The target is the Orn/Lys/Arg decarboxylase C-terminal domain-containing protein.

Target sequence: MFSPSGVLERRLQSGTYNLPDIPPIRMNPRDAFLAATESVRFKDSAGRICAEVITPYPPGIPVISPGEEITPAVVAYLDLEKKAGVRMQGPYDSELRTIRVVK

Starting nanobody, numbered sequentially along the chain: QVQLVESGGGLVQAEGSLRLSCLVSGDIEDVYLLGWYRQAPGKQREFVARITSGGNIRYADSVRGRFTISKDNSKKTLYLQMGSLQPEDTAVYYCRLEALFDYWGQGTQVTVSS

This is the structural model for those sequences.
């Protein structure tokens, strides 16, 4: 029986998985960047408004930015890239154990 | 395969209360959003409330203070306790699970009479 993480890994390995859809904008990016923020555990961040730009290398394109809602698909995608050793530019915690979100 | 089944809708008088349930079946990821949306005739579907896998809760302004969202992980059930109901709350209420994929229930009708 497939685990949820196993489904995503197979799609990535087969080359059929696309990047997550662009997360919905919930807040003006400047306002989100300047807002009161806190660190939360990355796995607990779905549903929160992101306060950082997270850019995996490769490909060097932001996956999520300040003012966007962190979606479960983004969490799943970035978690798999973390486990694969992909480097992240932008987060205060470069290992993405935590992520900055708007209070 | 994930399925969502809503129940608890019905006809209720204004100022009344109603409790909606959404049974979640199938295998889901550890990270998800579970929520309620509603659609009144001739209007767009709108957000009502959601709770995350980690327990973070958000409400639409129009229901804050009157509705309470909760979940029971052991029963795999999402709830919406609706109080102080008004005719404007009349709508089909949908359960939504947002995980790797996006799932919707078929909806349950709530009708609030004056």
């Amino acid at each position: 029986m497939f685990s949820p993480s196993g489904v995503l890994e197979r799609r990535l390995q087969s080359g059929t998985y696309n990047l997550p859809d662009i997360p919905p904008i919930r807040m003006n990016p400047r306002d989100a960047f300047l807002a009161a923020t806190e660190s939360v555990r990355f796995k607990d961040s779905a549903g929160r408004i992101c306060a950082e730009v997270i850019t995996p290398y490769p490909p060097g394109i932001p996956v999520i930015s300040p003012g966007e809602e962190i979606t479960p698909a983004v969490v799943a995608y970035l978690d798999l890239e973390k486990k694969a050793g992909v480097r992240m530019q932008g987060p205060y915690d470069s290992e993405l154990r935590t992520i900055r979100v708007v209070k | 395969q994930v399925q969502l089944v809503e129940s608890g809708g019905g006809l209720v008088q204004a100022e009344g209360s109603l409790r909606l349930s959404c049974l979640v079946s199938g295998d889901i990821e550890d990270v998800y959003l579970l929520g309620w949306y509603r659609q009144a005739p001739g209007k767009q579907r709108e957000f009502v409330a959601r709770i995350t896998s980690g327990g973070n809760i958000r409400y639409a302004d129009s229901v804050r203070g009157r509705f309470t969202i909760s979940k029971d992980n052991s029963k795999k059930t999402l709830y919406l306790q609706m109080g102080s109901l008004q005719p404007e709350d009349t709508a089909v209420y949908y359960c939504r699970l947002e995980a790797l994929f996006d799932y919707w229930g078929q909806g349950t009708q709530v009708t609030v009479s004056s």

Every complex described here is a computed model, and every binding outcome is a prediction rather than a measurement.

## Variant 1: Ile28 to Gln

The starting nanobody is the first reference. Its Ile28, in CDR1, makes no steady target contact and is mutated to Gln. Predicted binding is greatly reduced, so the mutation is dropped. The variant has no reliable placement on the target. Contacts do not explain this, though Ile28 may help shape its own loop.

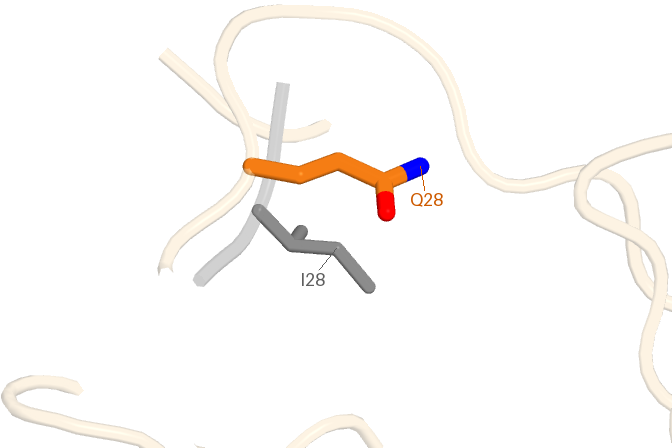
Ile28 to Gln, with no target residue near enough to draw; close-ups show the old side chain in gray, the new in orange and target residues in blue. Only one of the repeated predictions is pictured each time, with dashes for its possible hydrogen bonds; a bond that most other predictions lack is treated as absent in the text.

## Variant 2: Leu33 to Met, Arg50 to Tyr

Leu33 in CDR1, which rests against target Ala46, Gly47 and Pro72, becomes Met. Arg50 in CDR2, which lies against Gly47 and hydrogen-bonds to its backbone, becomes Tyr. Predicted binding is sharply reduced, and neither mutation is kept. No dependable binding arrangement emerges. Losing the arginine's hydrogen bond is a plausible cause, but the more flexible Met could also contribute.

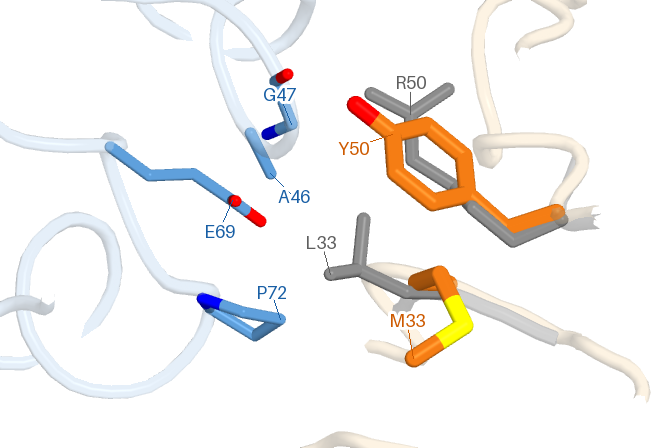
Leu33 to Met and Arg50 to Tyr, with target Ala46, Gly47, Glu69 and Pro72.

## Variant 3: Glu29 to Phe

Glu29 in CDR1 has no lasting contact with the target and is replaced by Phe. This mutation is discarded, as predicted binding is much reduced. The modeled placement becomes uncertain, with no lost contact to account for it. Perhaps a large hydrophobic ring suits this part of the loop less well than a charged group.

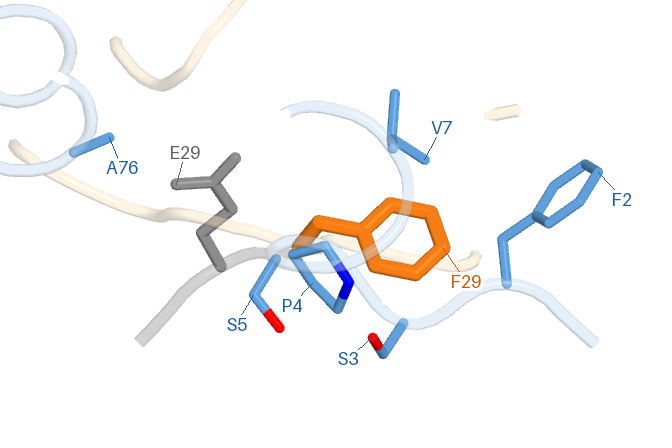
Glu29 to Phe, with target Phe2, Ser3, Pro4, Ser5, Val7 and Ala76.

## Variant 4: Asn56 to Gln, Ala99 to Ile

Asn56 in CDR2, which just brushes target Arg48, is lengthened to Gln. Ala99 in CDR3, which grazes target Pro72 and Ala73, becomes Ile. Predicted binding is strongly reduced, and the reference stands. The complex cannot be modeled with confidence. A branched Ile may crowd the target helix bearing Pro72 and Ala73, although the two mutations cannot be separated.

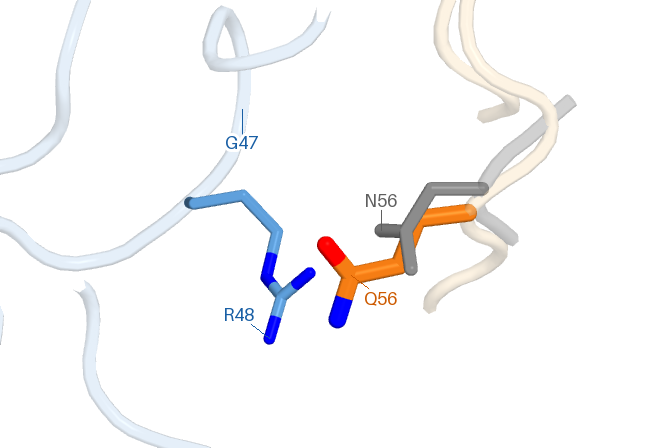
Asn56 to Gln, with target Gly47 and Arg48.

## Variant 5: Leu33 to Ala

Leu33, lying against target Ala46, Gly47 and Pro72, is shortened to Ala. This alone leaves predicted binding greatly reduced, so Leu stays. The nanobody finds no clear position on the target. These target residues offer little to reach across a gap, so the binder probably needs more than a methyl group to meet them.

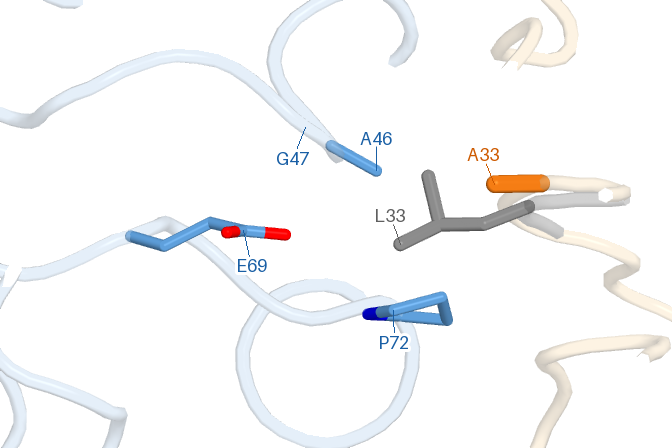
Leu33 to Ala, with target Ala46, Gly47, Glu69 and Pro72.

## Variant 6: Asn56 to Asp

Asn56, in light contact with target Arg48, is mutated to the similarly sized but negative Asp. Predicted binding is essentially unchanged, and the reference keeps Asn. Asp56 also only brushes Arg48. Opposite charges can attract, but no salt bridge appears, possibly because Asp is too short.

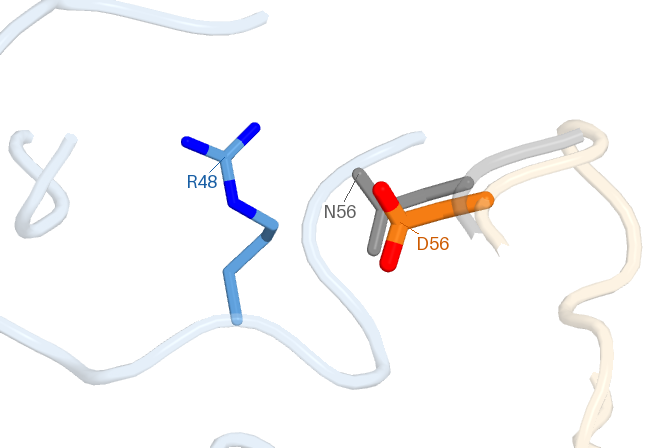
Asn56 to Asp, with target Arg48.

## Variant 7: Glu29 to Trp, Phe101 to Asp

Glu29, without a steady target contact, becomes Trp. Phe101 in CDR3, which lies against target Arg11, becomes Asp. Together they leave predicted binding heavily reduced, and both are set aside. No trustworthy complex results. Asp gives up the ring surface that met Arg11, but variant 3 suggests that an aromatic at binder position 29 could be damaging enough alone.

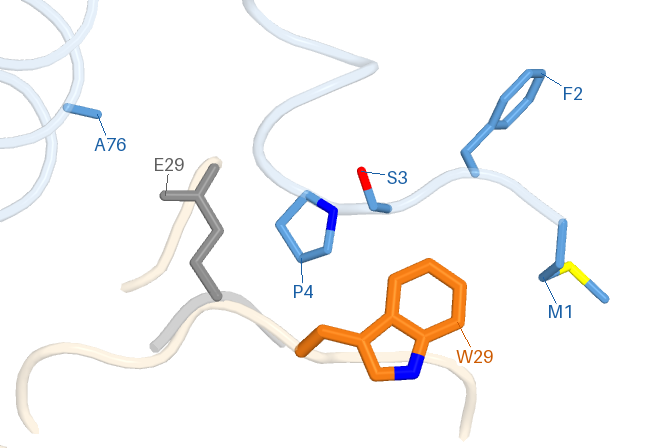
Glu29 to Trp, with target Met1, Phe2, Ser3, Pro4 and Ala76.

## Variant 8: Tyr32 to Leu, Thr52 to Tyr

Tyr32 in CDR1, at the edge of target Pro72, is mutated to Leu. Thr52 in CDR2, which skims target Ala46 and Gly47, is mutated to Tyr. Predicted binding is reduced by a wide margin, and the reference holds. The variant's placement is unresolved. Tyr may be too large beside that stretch of target backbone, though Leu32 may share the responsibility.

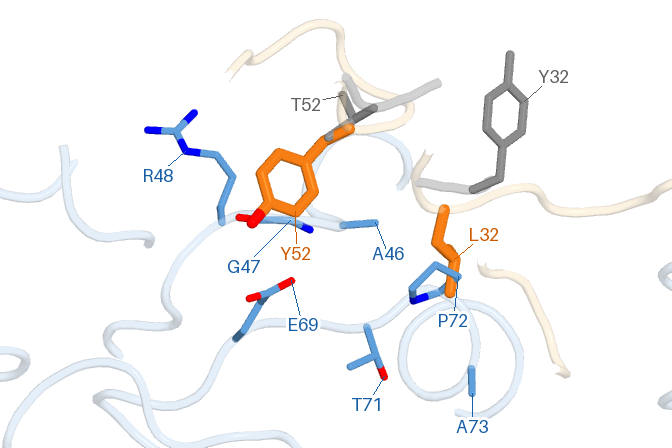
Tyr32 to Leu and Thr52 to Tyr, with target residues including Ala46, Gly47, Arg48 and Pro72.

## Variant 9: Ile28 to Lys, Phe101 to Trp

Ile28, with no steady target contact, becomes Lys, while Phe101, against target Arg11, grows to Trp. Neither is carried forward, because predicted binding is greatly reduced. The model settles on no convincing arrangement. As in variant 1, a polar side chain at position 28 may unsettle CDR1, and the effect of the larger ring remains unknown.

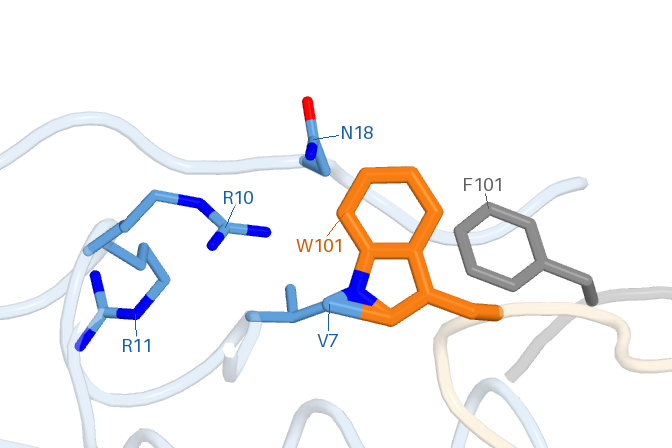
Phe101 to Trp, with target Val7, Arg10, Arg11 and Asn18.

## Variant 10: Tyr32 to Met, Thr52 to Leu

Tyr32, grazing target Pro72, becomes Met, and Thr52, grazing target Ala46 and Gly47, becomes Leu. Predicted binding is sharply reduced, and both mutations are dropped. There is no reliable complex to inspect. Both enlargements of Thr52 accompany large losses, which suggests limited room, but each comes with a change at position 32.

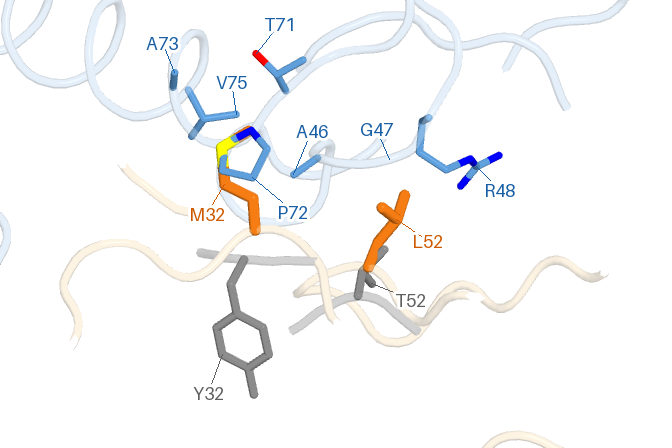
Tyr32 to Met and Thr52 to Leu, with target residues including Ala46, Gly47, Pro72 and Val75.

## Variant 11: Ile28 to Val, Val31 to Thr

Ile28, which has no steady target contact, is trimmed to Val. Val31 in CDR1, nestled against target Pro72 and Val75, becomes Thr. Predicted binding is reduced, and the reference is retained. The nanobody shifts, with Thr31 still against both residues and Val28 still without a steady contact. Thr puts a hydroxyl where Val has a methyl, probably a poorer match for this nonpolar patch, although Val28 may also matter.

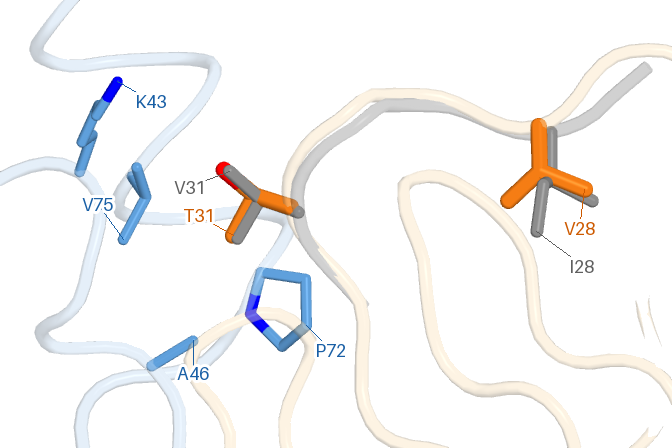
Val31 to Thr and Ile28 to Val, with target Lys43, Ala46, Pro72 and Val75.

## Variant 12: Leu33 to Ile, Leu100 to Ala

Leu33, against target Ala46, Gly47 and Pro72, becomes Ile. Leu100 in CDR3, against target Leu8, becomes Ala. Predicted binding is improved, and this variant becomes the reference.

The nanobody settles into a shifted position. Ile33 keeps only the Pro72 contact, and Ala100 lightly touches target Ala73 and Ala76. Binder Val31 now also reaches target Lys43. Binder Arg50 gains a salt bridge with target Glu69, while coming near the like-charged Arg26. The gain may come from this reseating and its new salt bridge, but neither mutation can be credited alone.

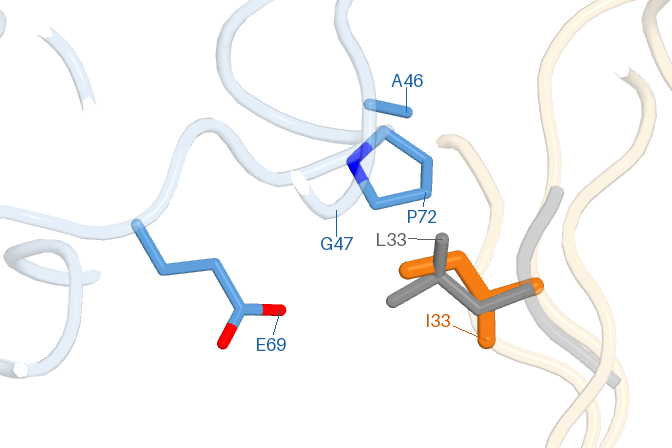
Leu33 to Ile, with target Ala46, Gly47, Glu69 and Pro72.

## Variant 13: Ile33 to Tyr, Glu98 to Pro

Ile33 and the CDR3 residue Glu98 both press against target Pro72, and they become Tyr and Pro, respectively. Predicted binding is much reduced, so the reference keeps Ile and Glu. No well-defined complex is obtained. Tyr may overfill the space beside Pro72, or the new proline, with its restricted backbone, may distort CDR3.

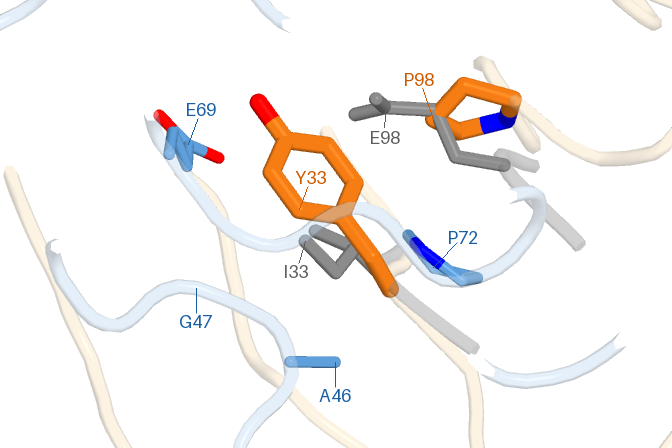
Ile33 to Tyr and Glu98 to Pro, with target Ala46, Gly47, Glu69 and Pro72.

## Variant 14: Tyr32 to Leu, Arg58 to Gln

Tyr32, only just touching target Pro72, becomes Leu. Arg58 in CDR2, only just touching target Gly47, becomes Gln. With this pair, predicted binding is strongly reduced, and neither is adopted. The binder's position is left in doubt. Such faint contacts do not explain the loss. Leu32 also appears in variant 8, but again with a second mutation.

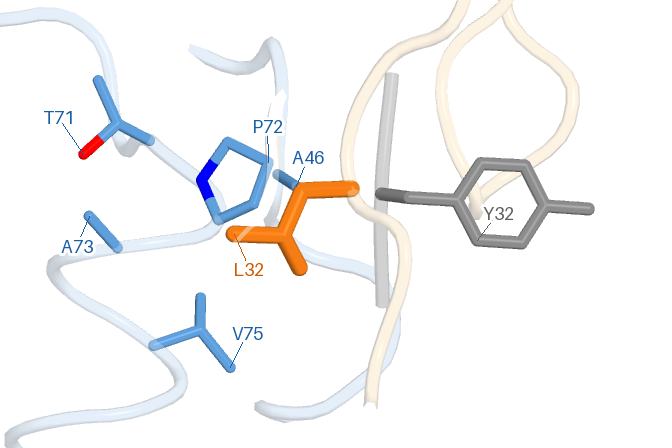
Tyr32 to Leu, with target Ala46, Thr71, Pro72, Ala73 and Val75.

## Variant 15: Tyr32 to Thr

Tyr32, with its faint contact to target Pro72, is mutated to Thr. Predicted binding is about the same, and Tyr remains in the reference. Thr32 grazes Pro72 too. Binder Ile33 picks up target Ala46, and binder Arg50 is no longer close to target Arg26, without evident benefit. The aromatic ring therefore seems dispensable in this reference.

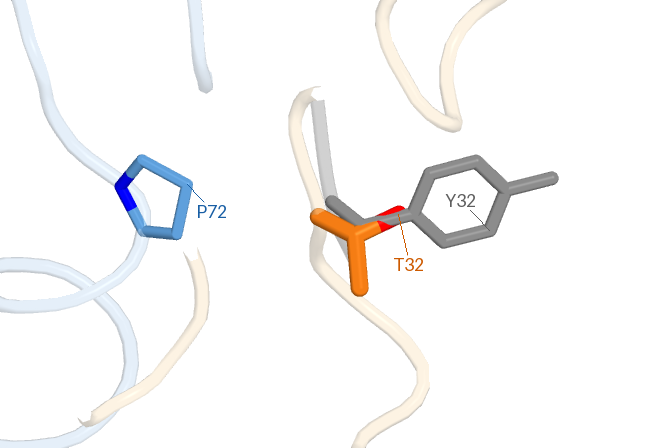
Tyr32 to Thr, with target Pro72.

## Variant 16: Asn56 to Arg

Asn56, which has no steady target contact in the current reference, is mutated to Arg. Predicted binding is improved, and Arg56 joins Ile33 and Ala100 in the new reference. It lies against target Arg48, even though both are positive. Arginines can stack their flat guanidinium groups or pack their long stems, so added contact may outweigh repulsion. Reach seems to matter more than charge, since the short Asp made no difference in the earlier reference.

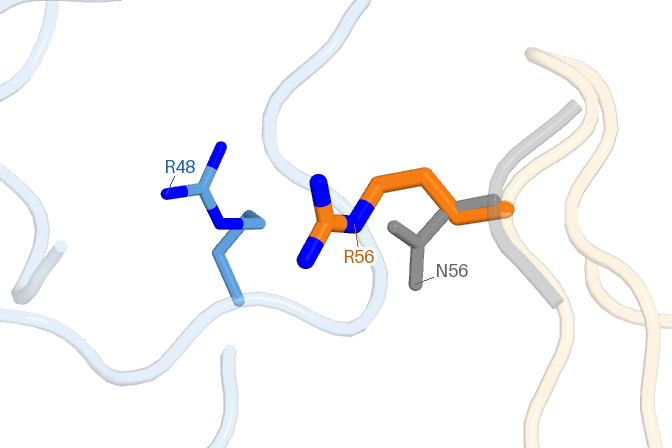
Asn56 to Arg, with target Arg48.

## Variant 17: Val31 to Leu, Ala100 to Leu

Val31, against target Lys43, Pro72 and Val75, is enlarged to Leu. Ala100, brushing target Ala73 and Ala76, returns to Leu. Predicted binding is greatly reduced, and both mutations are rejected. The variant has no dependable placement. Leu31 may overfill its site, or Leu100, tolerated in the starting design, may not suit the shifted arrangement.

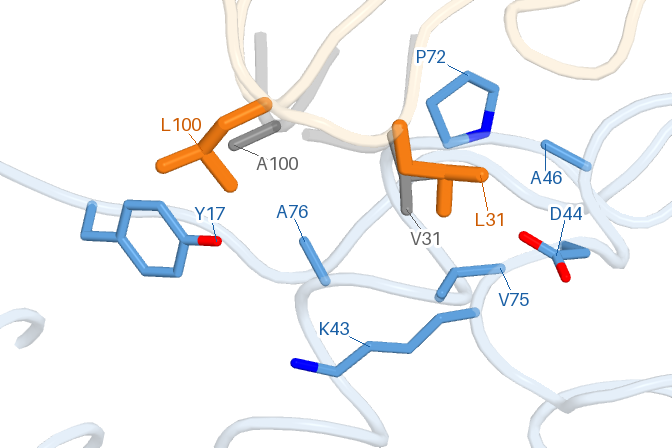
Val31 to Leu and Ala100 to Leu, with target residues including Lys43, Pro72, Val75 and Ala76.

## The resulting design

The best design is variant 16, carrying Leu33 to Ile, Asn56 to Arg and Leu100 to Ala. Its predicted binding is greatly improved over the start, and its interface is modeled with moderate confidence.

Final sequence: QVQLVESGGGLVQAEGSLRLSCLVSGDIEDVYILGWYRQAPGKQREFVARITSGGRIRYADSVRGRFTISKDNSKKTLYLQMGSLQPEDTAVYYCRLEAAFDYWGQGTQVTVSS

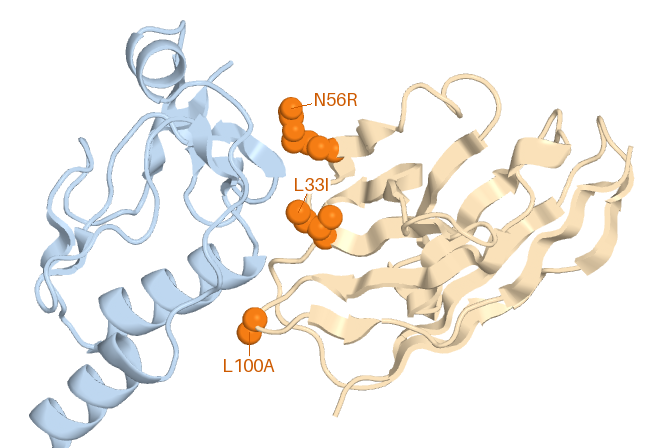
The whole final complex, with the target in pale blue, the binder in pale orange and side chains that differ from the start as orange spheres.

## What the target wants

The predictions favor close packing around target Pro72, supplied by binder Val31, Ile33 and Glu98. Val31 also meets target Lys43 and Val75. Compact, branched hydrophobic side chains appear to suit positions 31 and 33, whereas Ala at 33 is too small to sustain predicted binding. Along the same target helix, the favored design has alanines at 99 and 100, with Ala99 making a backbone-to-backbone hydrogen bond to target Ala73.

On the target's strands, the predictions favor long side chains from CDR2. Binder Arg50 hydrogen-bonds to the Gly47 backbone and forms a salt bridge with Glu69, while Arg56 lies against Arg48. Nearby like charges appear tolerable, since binder Arg50 and Arg58 both sit close to target Arg26.

The predictions argue against a polar residue at binder position 28 or an aromatic at 29, although neither position makes steady target contact. More tentatively, because the evidence comes from paired mutations, they disfavor added bulk at 31, 33, 52, 99 and 100, proline at 98, and replacing Arg50.